Designing a minibinder for a basic surface of a ProQ/FINO family protein

A surface rich in arginine and lysine poses a double problem: a binder must cover the nonpolar groups between the charges while compensating any charge it takes out of water. The site considered here, on a ProQ/FINO family protein from Brucellaceae, is of this kind. All structures and binding outcomes below are computational predictions, not measurements.

Target sequence: MNINSTIVSKPPVATEKDLRRCKAIESLLVQPLGVLPTEIGDPIRPVTIGFFQQVSPLLKPDASVTALRRAIGAYVHSKRYYLSCSQTDAMRHDLDGNPFEPVSETDRLNAEERLSASGQQTNIVPTSSIAPSPVSEAQSKRDLIRAALLGKSRS

Starting binder: PPLSPEEAAALEAAMRQMRRLLERMENTSGAERRAAARQHDKLVLKYDPLMSDEIFFPVFGRMFELLDAEEDAEAQ

This is the structural model for those sequences.
Amino acid sequence: MNINSTIVSKPPVATEKDLRRCKAIESLLVQPLGVLPTEIGDPIRPVTIGFFQQVSPLLKPDASVTALRRAIGAYVHSKRYYLSCSQTDAMRHDLDGNPFEPVSETDRLNAEERLSASGQQTNIVPTSSIAPSPVSEAQSKRDLIRAALLGKSRS
Amino acid sequence: PPLSPEEAAALEAAMRQMRRLLERMENTSGAERRAAARQHDKLVLKYDPLMSDEIFFPVFGRMFELLDAEEDAEAQ
């Protein structure tokens, strides 16, 4: 029996690779984020929906928005991040690292699917329809234009 | 803000090319995969300003997953 057995669901812990990705994110920001691991062995914690939108105001004045999107993308599509989302009792955390809501069953199952990825599916559509923040009218228009272009191009 | 018709058409063409590059990455490994990923990344960097998060993360997510797996294999 392990000393850590008092925790029913153990999130995956950060490796050197995970820390490099987190440091790449924080290097673009005016301040660190409490939710990100800082040492090997720190837990990897699911982040809030709309994480990019919450982090982008912290971007350094001379840092690239594109670089931030790429750094976040690399972290949230990593194996250990998916493992963190797939745990039975996984919680999303705010920027300070405080848990505030469960990872939805849909997102947990999606993370499991990505992890079990023998012949990994490029399941772009379902993720985009579920993950996004509340959309503006402009956002809806982009989706309609995309659908119309794809439909008109012969299905 | 909505995309102009010209921006929408350019993004659609780029997304078709990105999907072809992702297919190449799926079917290769090592140096070939990384070369396709670099080409994919260049297209993404060029068109990132036209992408919403709903478009960006699904398009890039698979690239990041494949590169993450390649890095693990290299560490072995």

The 76-residue binder docks mainly through its third helix. Its Phe57 and Phe64 lie against the target around Gly73, while its carboxylates pair with target Lys17, Arg21, Arg69, Arg70 and Arg114. Each mutant is made from, and compared with, the best design so far, called the working design. Residues belong to the binder unless assigned to the target.

1. Asp48→Ser + Ile55→Glu replaces a helix 2 aspartate that bonds to target Thr66 and Arg69, and a helix 3 isoleucine that grazes target Arg146. In silico, the pair should raise affinity greatly, and both mutations are carried forward. In a shifted pose, Ser48 hydrogen-bonds to target Arg69 through side chain and backbone, and Glu55 forms a salt bridge with target Arg146. Either change could supply the gain.

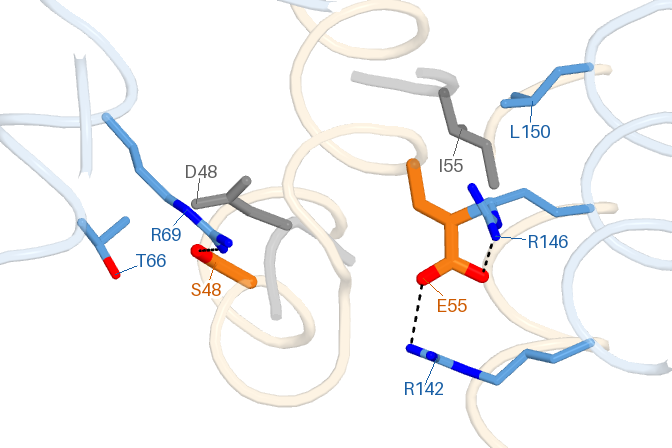
Asp48→Ser + Ile55→Glu with target Thr66, Arg69 and Arg146, showing old side chains in gray, new ones in orange and target residues in blue. These views use one predicted model apiece and draw its polar contacts as dashes; the text goes by what most predictions agree on, which may be fewer bonds.

2. Glu12→Tyr + Phe56→Trp alters a helix 1 residue without stable target contact and a helix 3 ring lying against target Arg69 and Arg70. When introduced, these mutations are predicted to impair binding. Tyr12 finds no partner, Trp56 retains only target Arg69, and the Met51 backbone loses its bond to that arginine. The larger ring may fit poorly here.

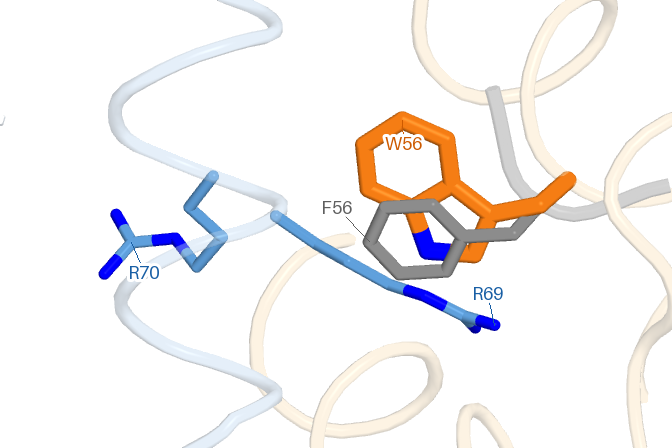
Phe56→Trp with target Arg69 and Arg70, the old binder overlaid on the new pose.

3. Glu55→Gln + Phe57→Asp removes the charge paired with target Arg146 and a ring nestled among target Phe52, Arg69, Ile72, Gly73, His77 and Ile130. The mutant is predicted to underperform the working design. Gln55 has no lasting partner and Asp57 only brushes target His77, probably because a small carboxylate cannot cover this largely nonpolar patch.

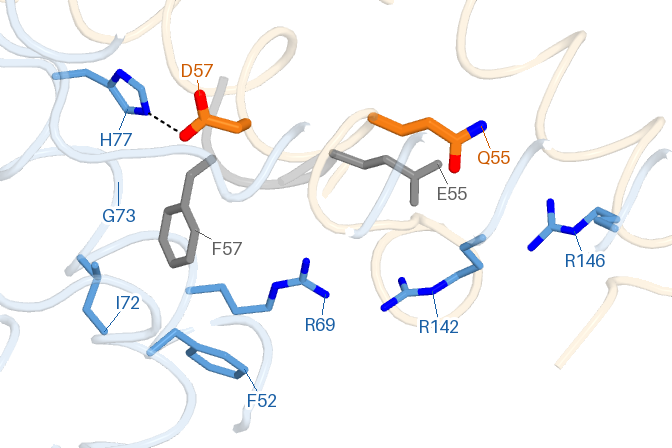
Glu55→Gln + Phe57→Asp with target Phe52, Ile72, His77 and Arg146.

4. Ser48→Glu + Glu55→Gln changes the serine contacting target Thr66 and Arg69, and the partner of target Arg146. In silico, affinity should fall sharply. Glu48 pairs with target Arg69, but the backbone bonds from positions 48 and 51 disappear, and Gln55 is disengaged. A salt bridge may be a poor substitute for the close approach that serine allows.

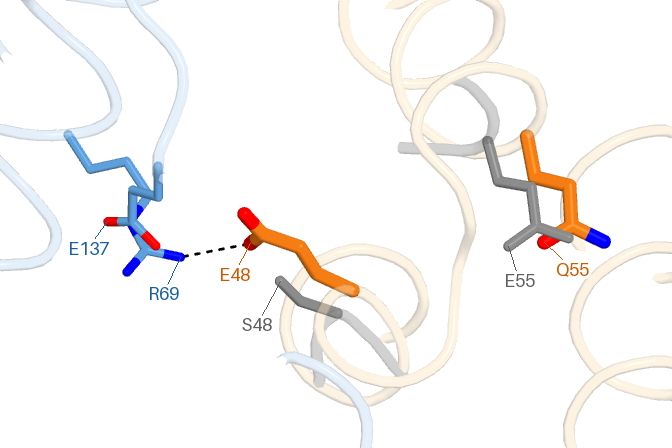
Ser48→Glu + Glu55→Gln with target Arg69 and Glu137, the old binder overlaid on the new pose.

5. Asp53→Ile + Phe57→Ser replaces a helix 3 aspartate bonded to target Gln53 and Arg69, and the ring covering target Phe52 and Ile72. In this binder, the pair is expected to impair binding severely. Ile53 makes no stable contact and Ser57 merely grazes target His77, suggesting that a polar and a nonpolar anchor are lost together.

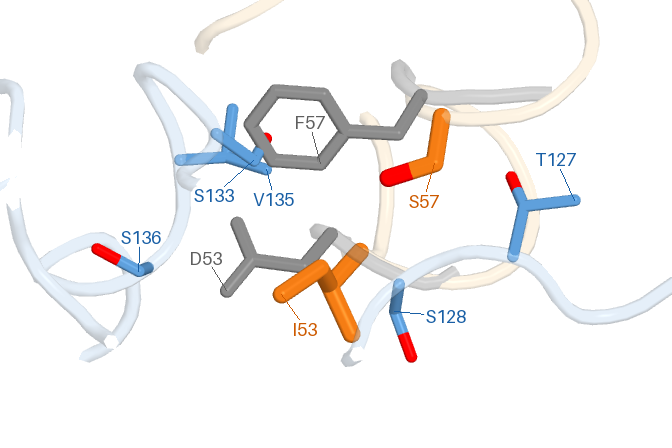
Asp53→Ile + Phe57→Ser with target Thr127, Ser128 and Val135, the old binder overlaid on the new pose.

6. Ser48→Ala + Phe57→Tyr removes the hydroxyl bonded to target Arg69 and adds one to the ring beside target Phe52 and Ile72. The mutant is computed to fall far short of the working design. Ala48 scarcely reaches target Thr66, and Tyr57 keeps only target His77. Both the missing hydrogen bond and the cost of burying a new hydroxyl may contribute.

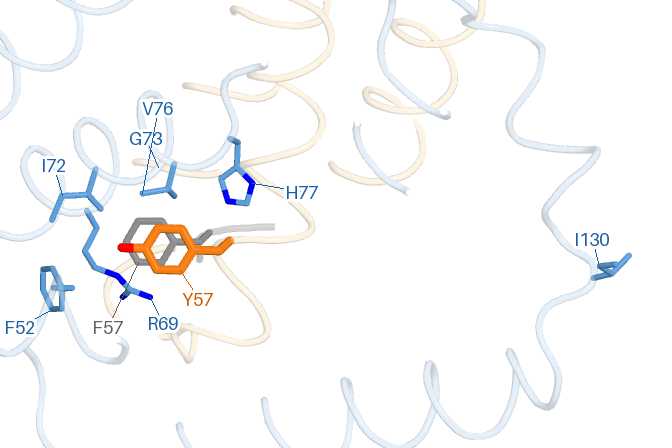
Phe57→Tyr with target Phe52, Ile72, Val76 and His77.

7. Pro58→Tyr + Val59→Phe changes two helix 3 residues that have no persistent target contact. In silico, affinity should rise greatly, and this mutant becomes the working design. Tyr58 only brushes target Leu149 and Phe59 has no target partner, although in the shifted pose Leu66 meets target Gly119. These contacts hardly explain the gain; replacing proline may steady the helix, or the rings may improve the binder's own packing.

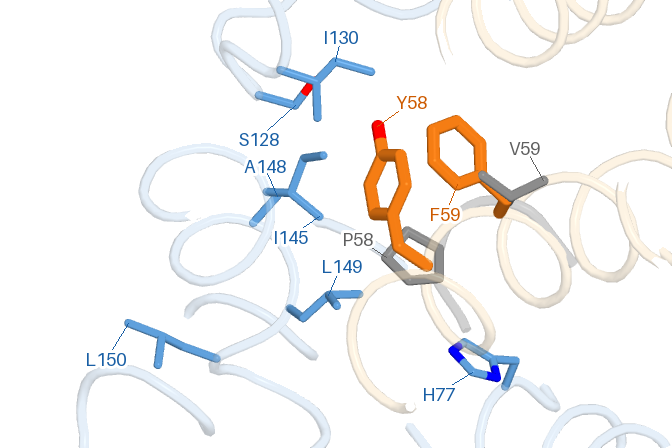
Pro58→Tyr + Val59→Phe with target Ile145, Leu149 and Leu150.

8. Glu55→Tyr + Tyr58→Met replaces a glutamate that currently lacks a stable partner and the tyrosine near target Leu149. When introduced, the pair is predicted to weaken binding greatly. Tyr55 grazes target Lys141 and Ile145, and Met58 rests on that lysine. The cost may lie elsewhere, since Phe57 leaves target Phe52 and Ile72, and Ser48 loses a hydrogen bond to target Arg69.

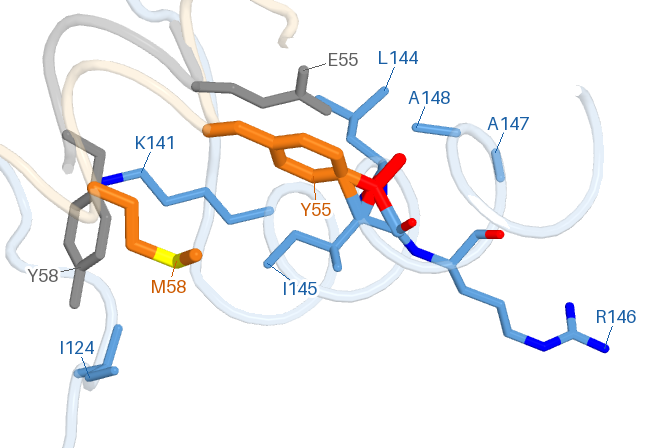
Glu55→Tyr + Tyr58→Met with target Lys141, Ile145 and Arg146.

9. Ser48→Ala + Glu55→Ile changes the serine now hydrogen-bonded to target Thr66 and Arg69, and the unpaired glutamate. The modelled mutant underperforms the working design by a wide margin. Ala48 only skims those partners, Ile55 gains none, and Met51 and Phe57 lose backbone bonds to the target. The serine hydroxyl plausibly helps hold this whole segment in place.

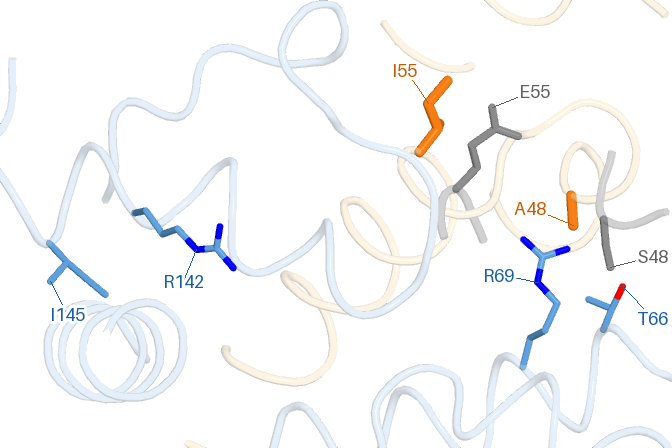
Ser48→Ala + Glu55→Ile with target Thr66, Arg69, Arg142 and Ile145.

10. Arg19→Glu + Leu45→Glu replaces a helix 1 arginine without lasting target contact and a helix 2 leucine resting on target Arg70. In silico, affinity should rise, and both mutations join the working design. Glu45 forms a salt bridge with target Arg70, Glu19 lies against target Arg146, and Met15 reaches target Leu150. Better charge complementarity with the basic surface is a likely reason.

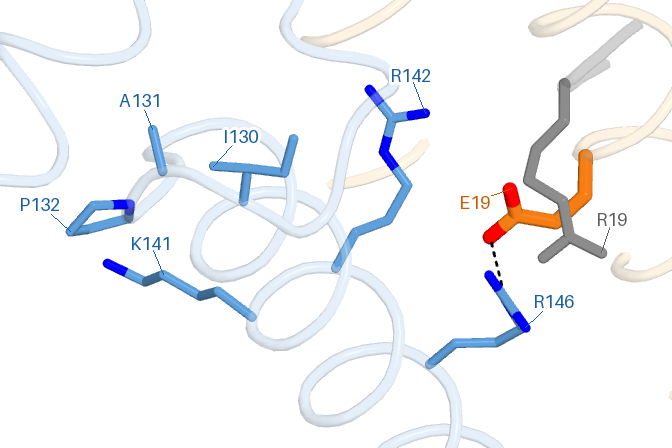
Arg19→Glu with target Lys141, Arg142 and Arg146.

11. Met15→Gln + Phe60→Tyr alters the helix 1 contact with target Leu150 and a helix 3 ring covering target Arg70, Gly73 and Ala74. Placed in this binder, the mutations are expected to impair binding severely. Gln15 only grazes target Leu149, and Tyr60 retains just the arginine. Added polarity probably suits neither nonpolar contact.

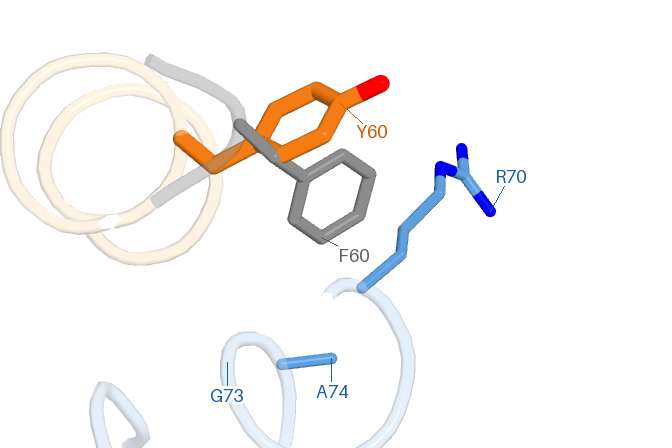
Phe60→Tyr with target Arg70, Gly73 and Ala74.

12. Glu55→Asp + Glu65→Ala shortens two helix 3 residues, the first now contacting target Leu149 and Arg154, the second target His77, Tyr82 and Arg114. The mutant is predicted to trail far behind the working design. Neither new residue holds a contact, so both salt bridges vanish. Aspartate apparently lacks the reach, and alanine lacks the charge as well.

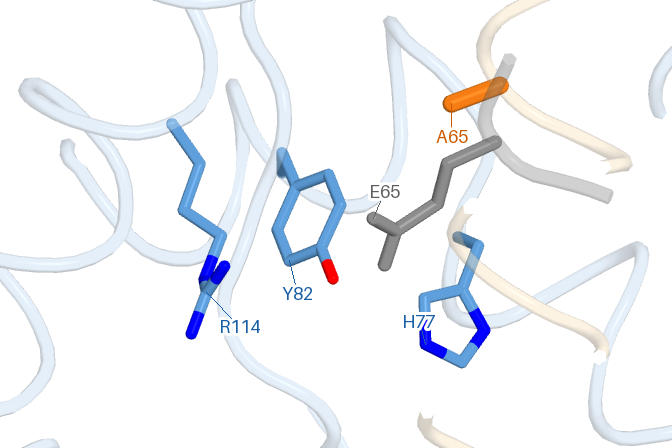
Glu65→Ala with target His77, Tyr82 and Arg114.

13. Glu26→Leu + Asp53→Lys replaces the helix 1 partner of target Arg142 and the aspartate contacting target Phe52, Gln53 and Arg69. In silico, affinity should drop steeply. No reliable docking geometry emerges, so new contacts cannot be assigned. Removing two salt bridges while placing lysine near an arginine is a plausible cause.

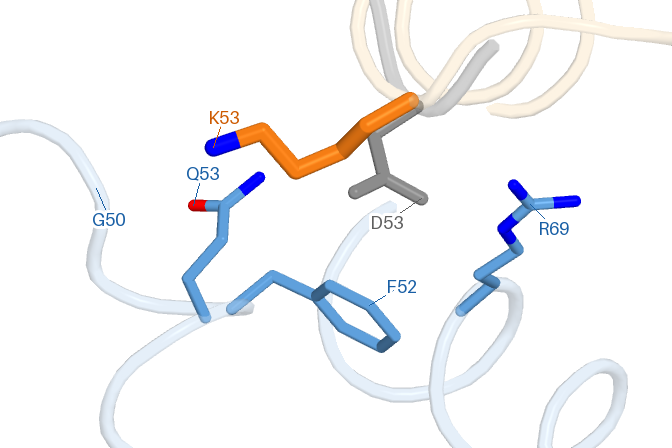
Asp53→Lys with target Phe52, Gln53 and Arg69, the mutant overlaid on the earlier pose.

14. Asp41→Glu + Asp53→Glu lengthens the helix 2 partner of target Arg70 and the helix 3 partner of target Arg69. When introduced, the pair is predicted to impair binding greatly. Glu41 keeps its salt bridge, whereas Glu53 keeps only a hydrogen bond to target Gln53, and the Ser48 and Met51 backbones release target Arg69. Length therefore seems to matter at position 53, even with charge conserved.

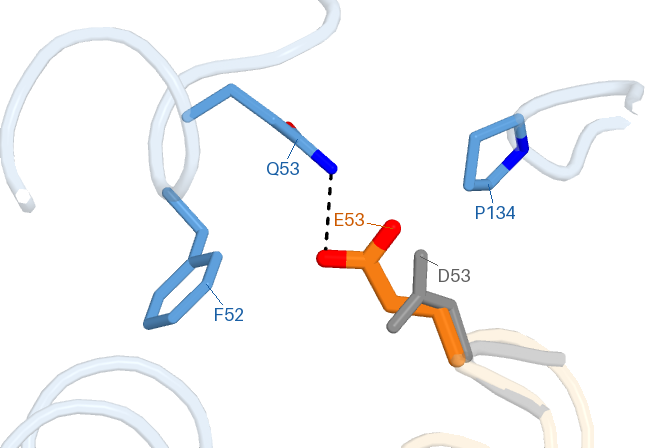
Asp53→Glu with target Phe52, Gln53 and Pro134, the old binder overlaid on the new pose.

15. Ser48→Ala + Phe60→Glu changes the serine bonded to target Thr66 and Arg69, and the ring over target Arg70, Gly73 and Ala74. The mutant is computed to underperform the working design heavily. Ala48 just brushes target Thr66, while Glu60 pairs with target Arg70 but leaves the glycine and alanine. The new salt bridge apparently cannot repay the lost packing and hydrogen bonds.

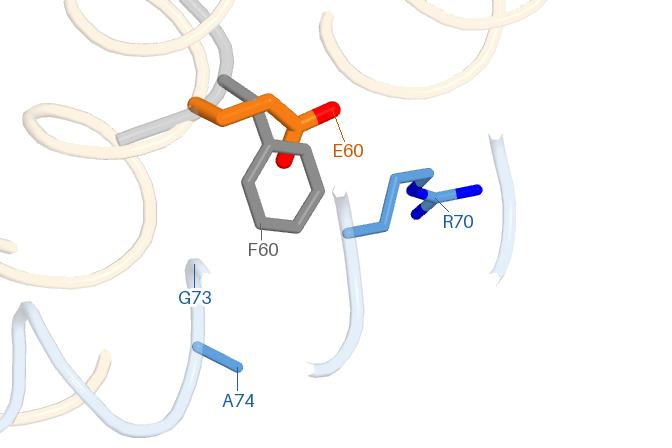
Phe60→Glu with target Arg70, Gly73 and Ala74.

16. Glu55→Ile + Tyr58→Val replaces the partner of target Arg154 and a ring now lying on target Ile145 and Leu149. In silico, these mutations should lower affinity greatly. Ile55 meets target Ile145, Val58 has no stable contact, and Phe56 leaves target Thr66 and Arg70. Beyond the lost contacts, two β-branched residues may weaken helix 3.

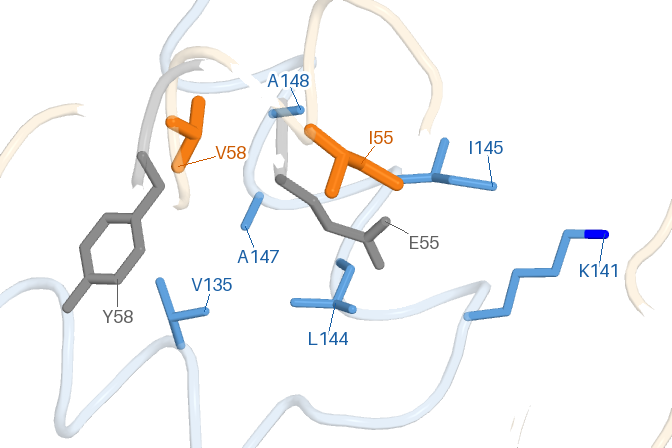
Glu55→Ile + Tyr58→Val with target Lys141, Leu144 and Ile145, the old binder overlaid on the new pose.

17. Asp53→Gln + Arg62→Trp neutralizes the aspartate paired with target Arg69 and a helix 3 arginine close to the like charges of target Arg114 and Arg142. In this binder, the pair is expected to impair binding severely. The mutant cannot be placed on the target with confidence. Any relief of repulsion is presumably outweighed by the lost salt bridge or the bulk of tryptophan.

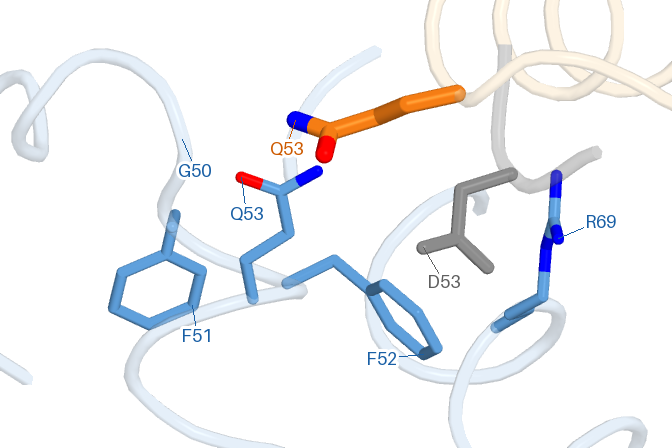
Asp53→Gln with target Phe52, Gln53 and Arg69.

18. Asp41→Met + Glu45→Lys replaces both helix 2 carboxylates paired with target Arg70. The mutant is predicted to rank far below the working design. Met41 still lies against that arginine, but Lys45 brings a positive charge beside it, probably turning attraction into repulsion.

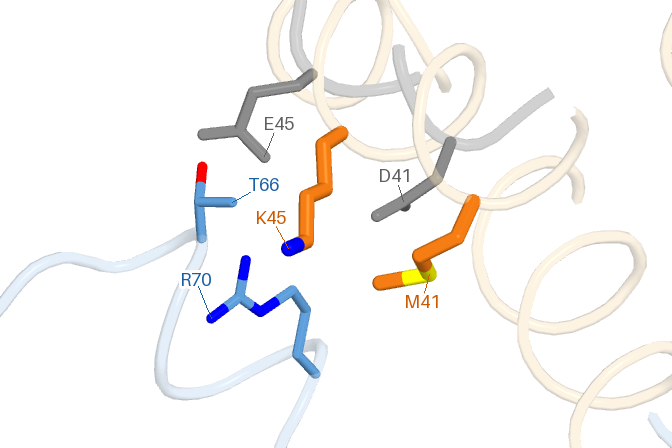
Asp41→Met + Glu45→Lys with target Thr66 and Arg70.

The best design overall is mutant 10, which carries Arg19→Glu + Leu45→Glu + Asp48→Ser + Ile55→Glu + Pro58→Tyr + Val59→Phe. It is predicted to bind far better than the starting binder, and its interface is modelled with confidence.

Final binder: PPLSPEEAAALEAAMRQMERLLERMENTSGAERRAAARQHDKLVEKYSPLMSDEEFFYFFGRMFELLDAEEDAEAQ

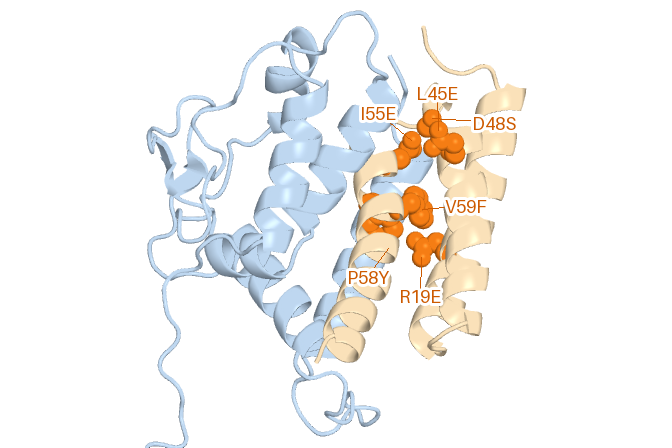
The final complex, with the target in pale blue, the binder in pale orange and side chains that differ from the start as orange spheres.

Because mutations come in pairs and the pose generally shifts, the preferences of single positions remain inferences. The predictions favor a nonpolar centre of phenylalanines: Phe56 against target Thr66, Arg69 and Arg70, Phe57 on target Phe52 and Ile72, and Phe60 over target Gly73 and Ala74, with the untested Phe64 alongside. Next to this centre they favor short polar residues, Ser48 and Asp53, which engage target Arg69 together with the Met51 backbone. They also favor the aromatic pair Tyr58 and Phe59 over proline and valine, and a nonpolar Met15 against target Leu150.

Around the rim, the predictions favor carboxylates that reach the target's arginines: Asp41 and Glu45 for target Arg70, Glu65 for target Arg114, Glu26 and Glu19 near target Arg142 and Arg146, and Glu55 for target Arg154. Asp68, Glu71 and Asp72, never varied, pair with target Lys17. The predictions disfavor enlarging the central rings or making them polar, removing the hydroxyl at position 48, lengthening or neutralizing Asp53, and placing lysine beside target Arg69 or Arg70. Even on this basic surface, they favor added negative charge only where it preserves the central packing and close hydrogen bonds.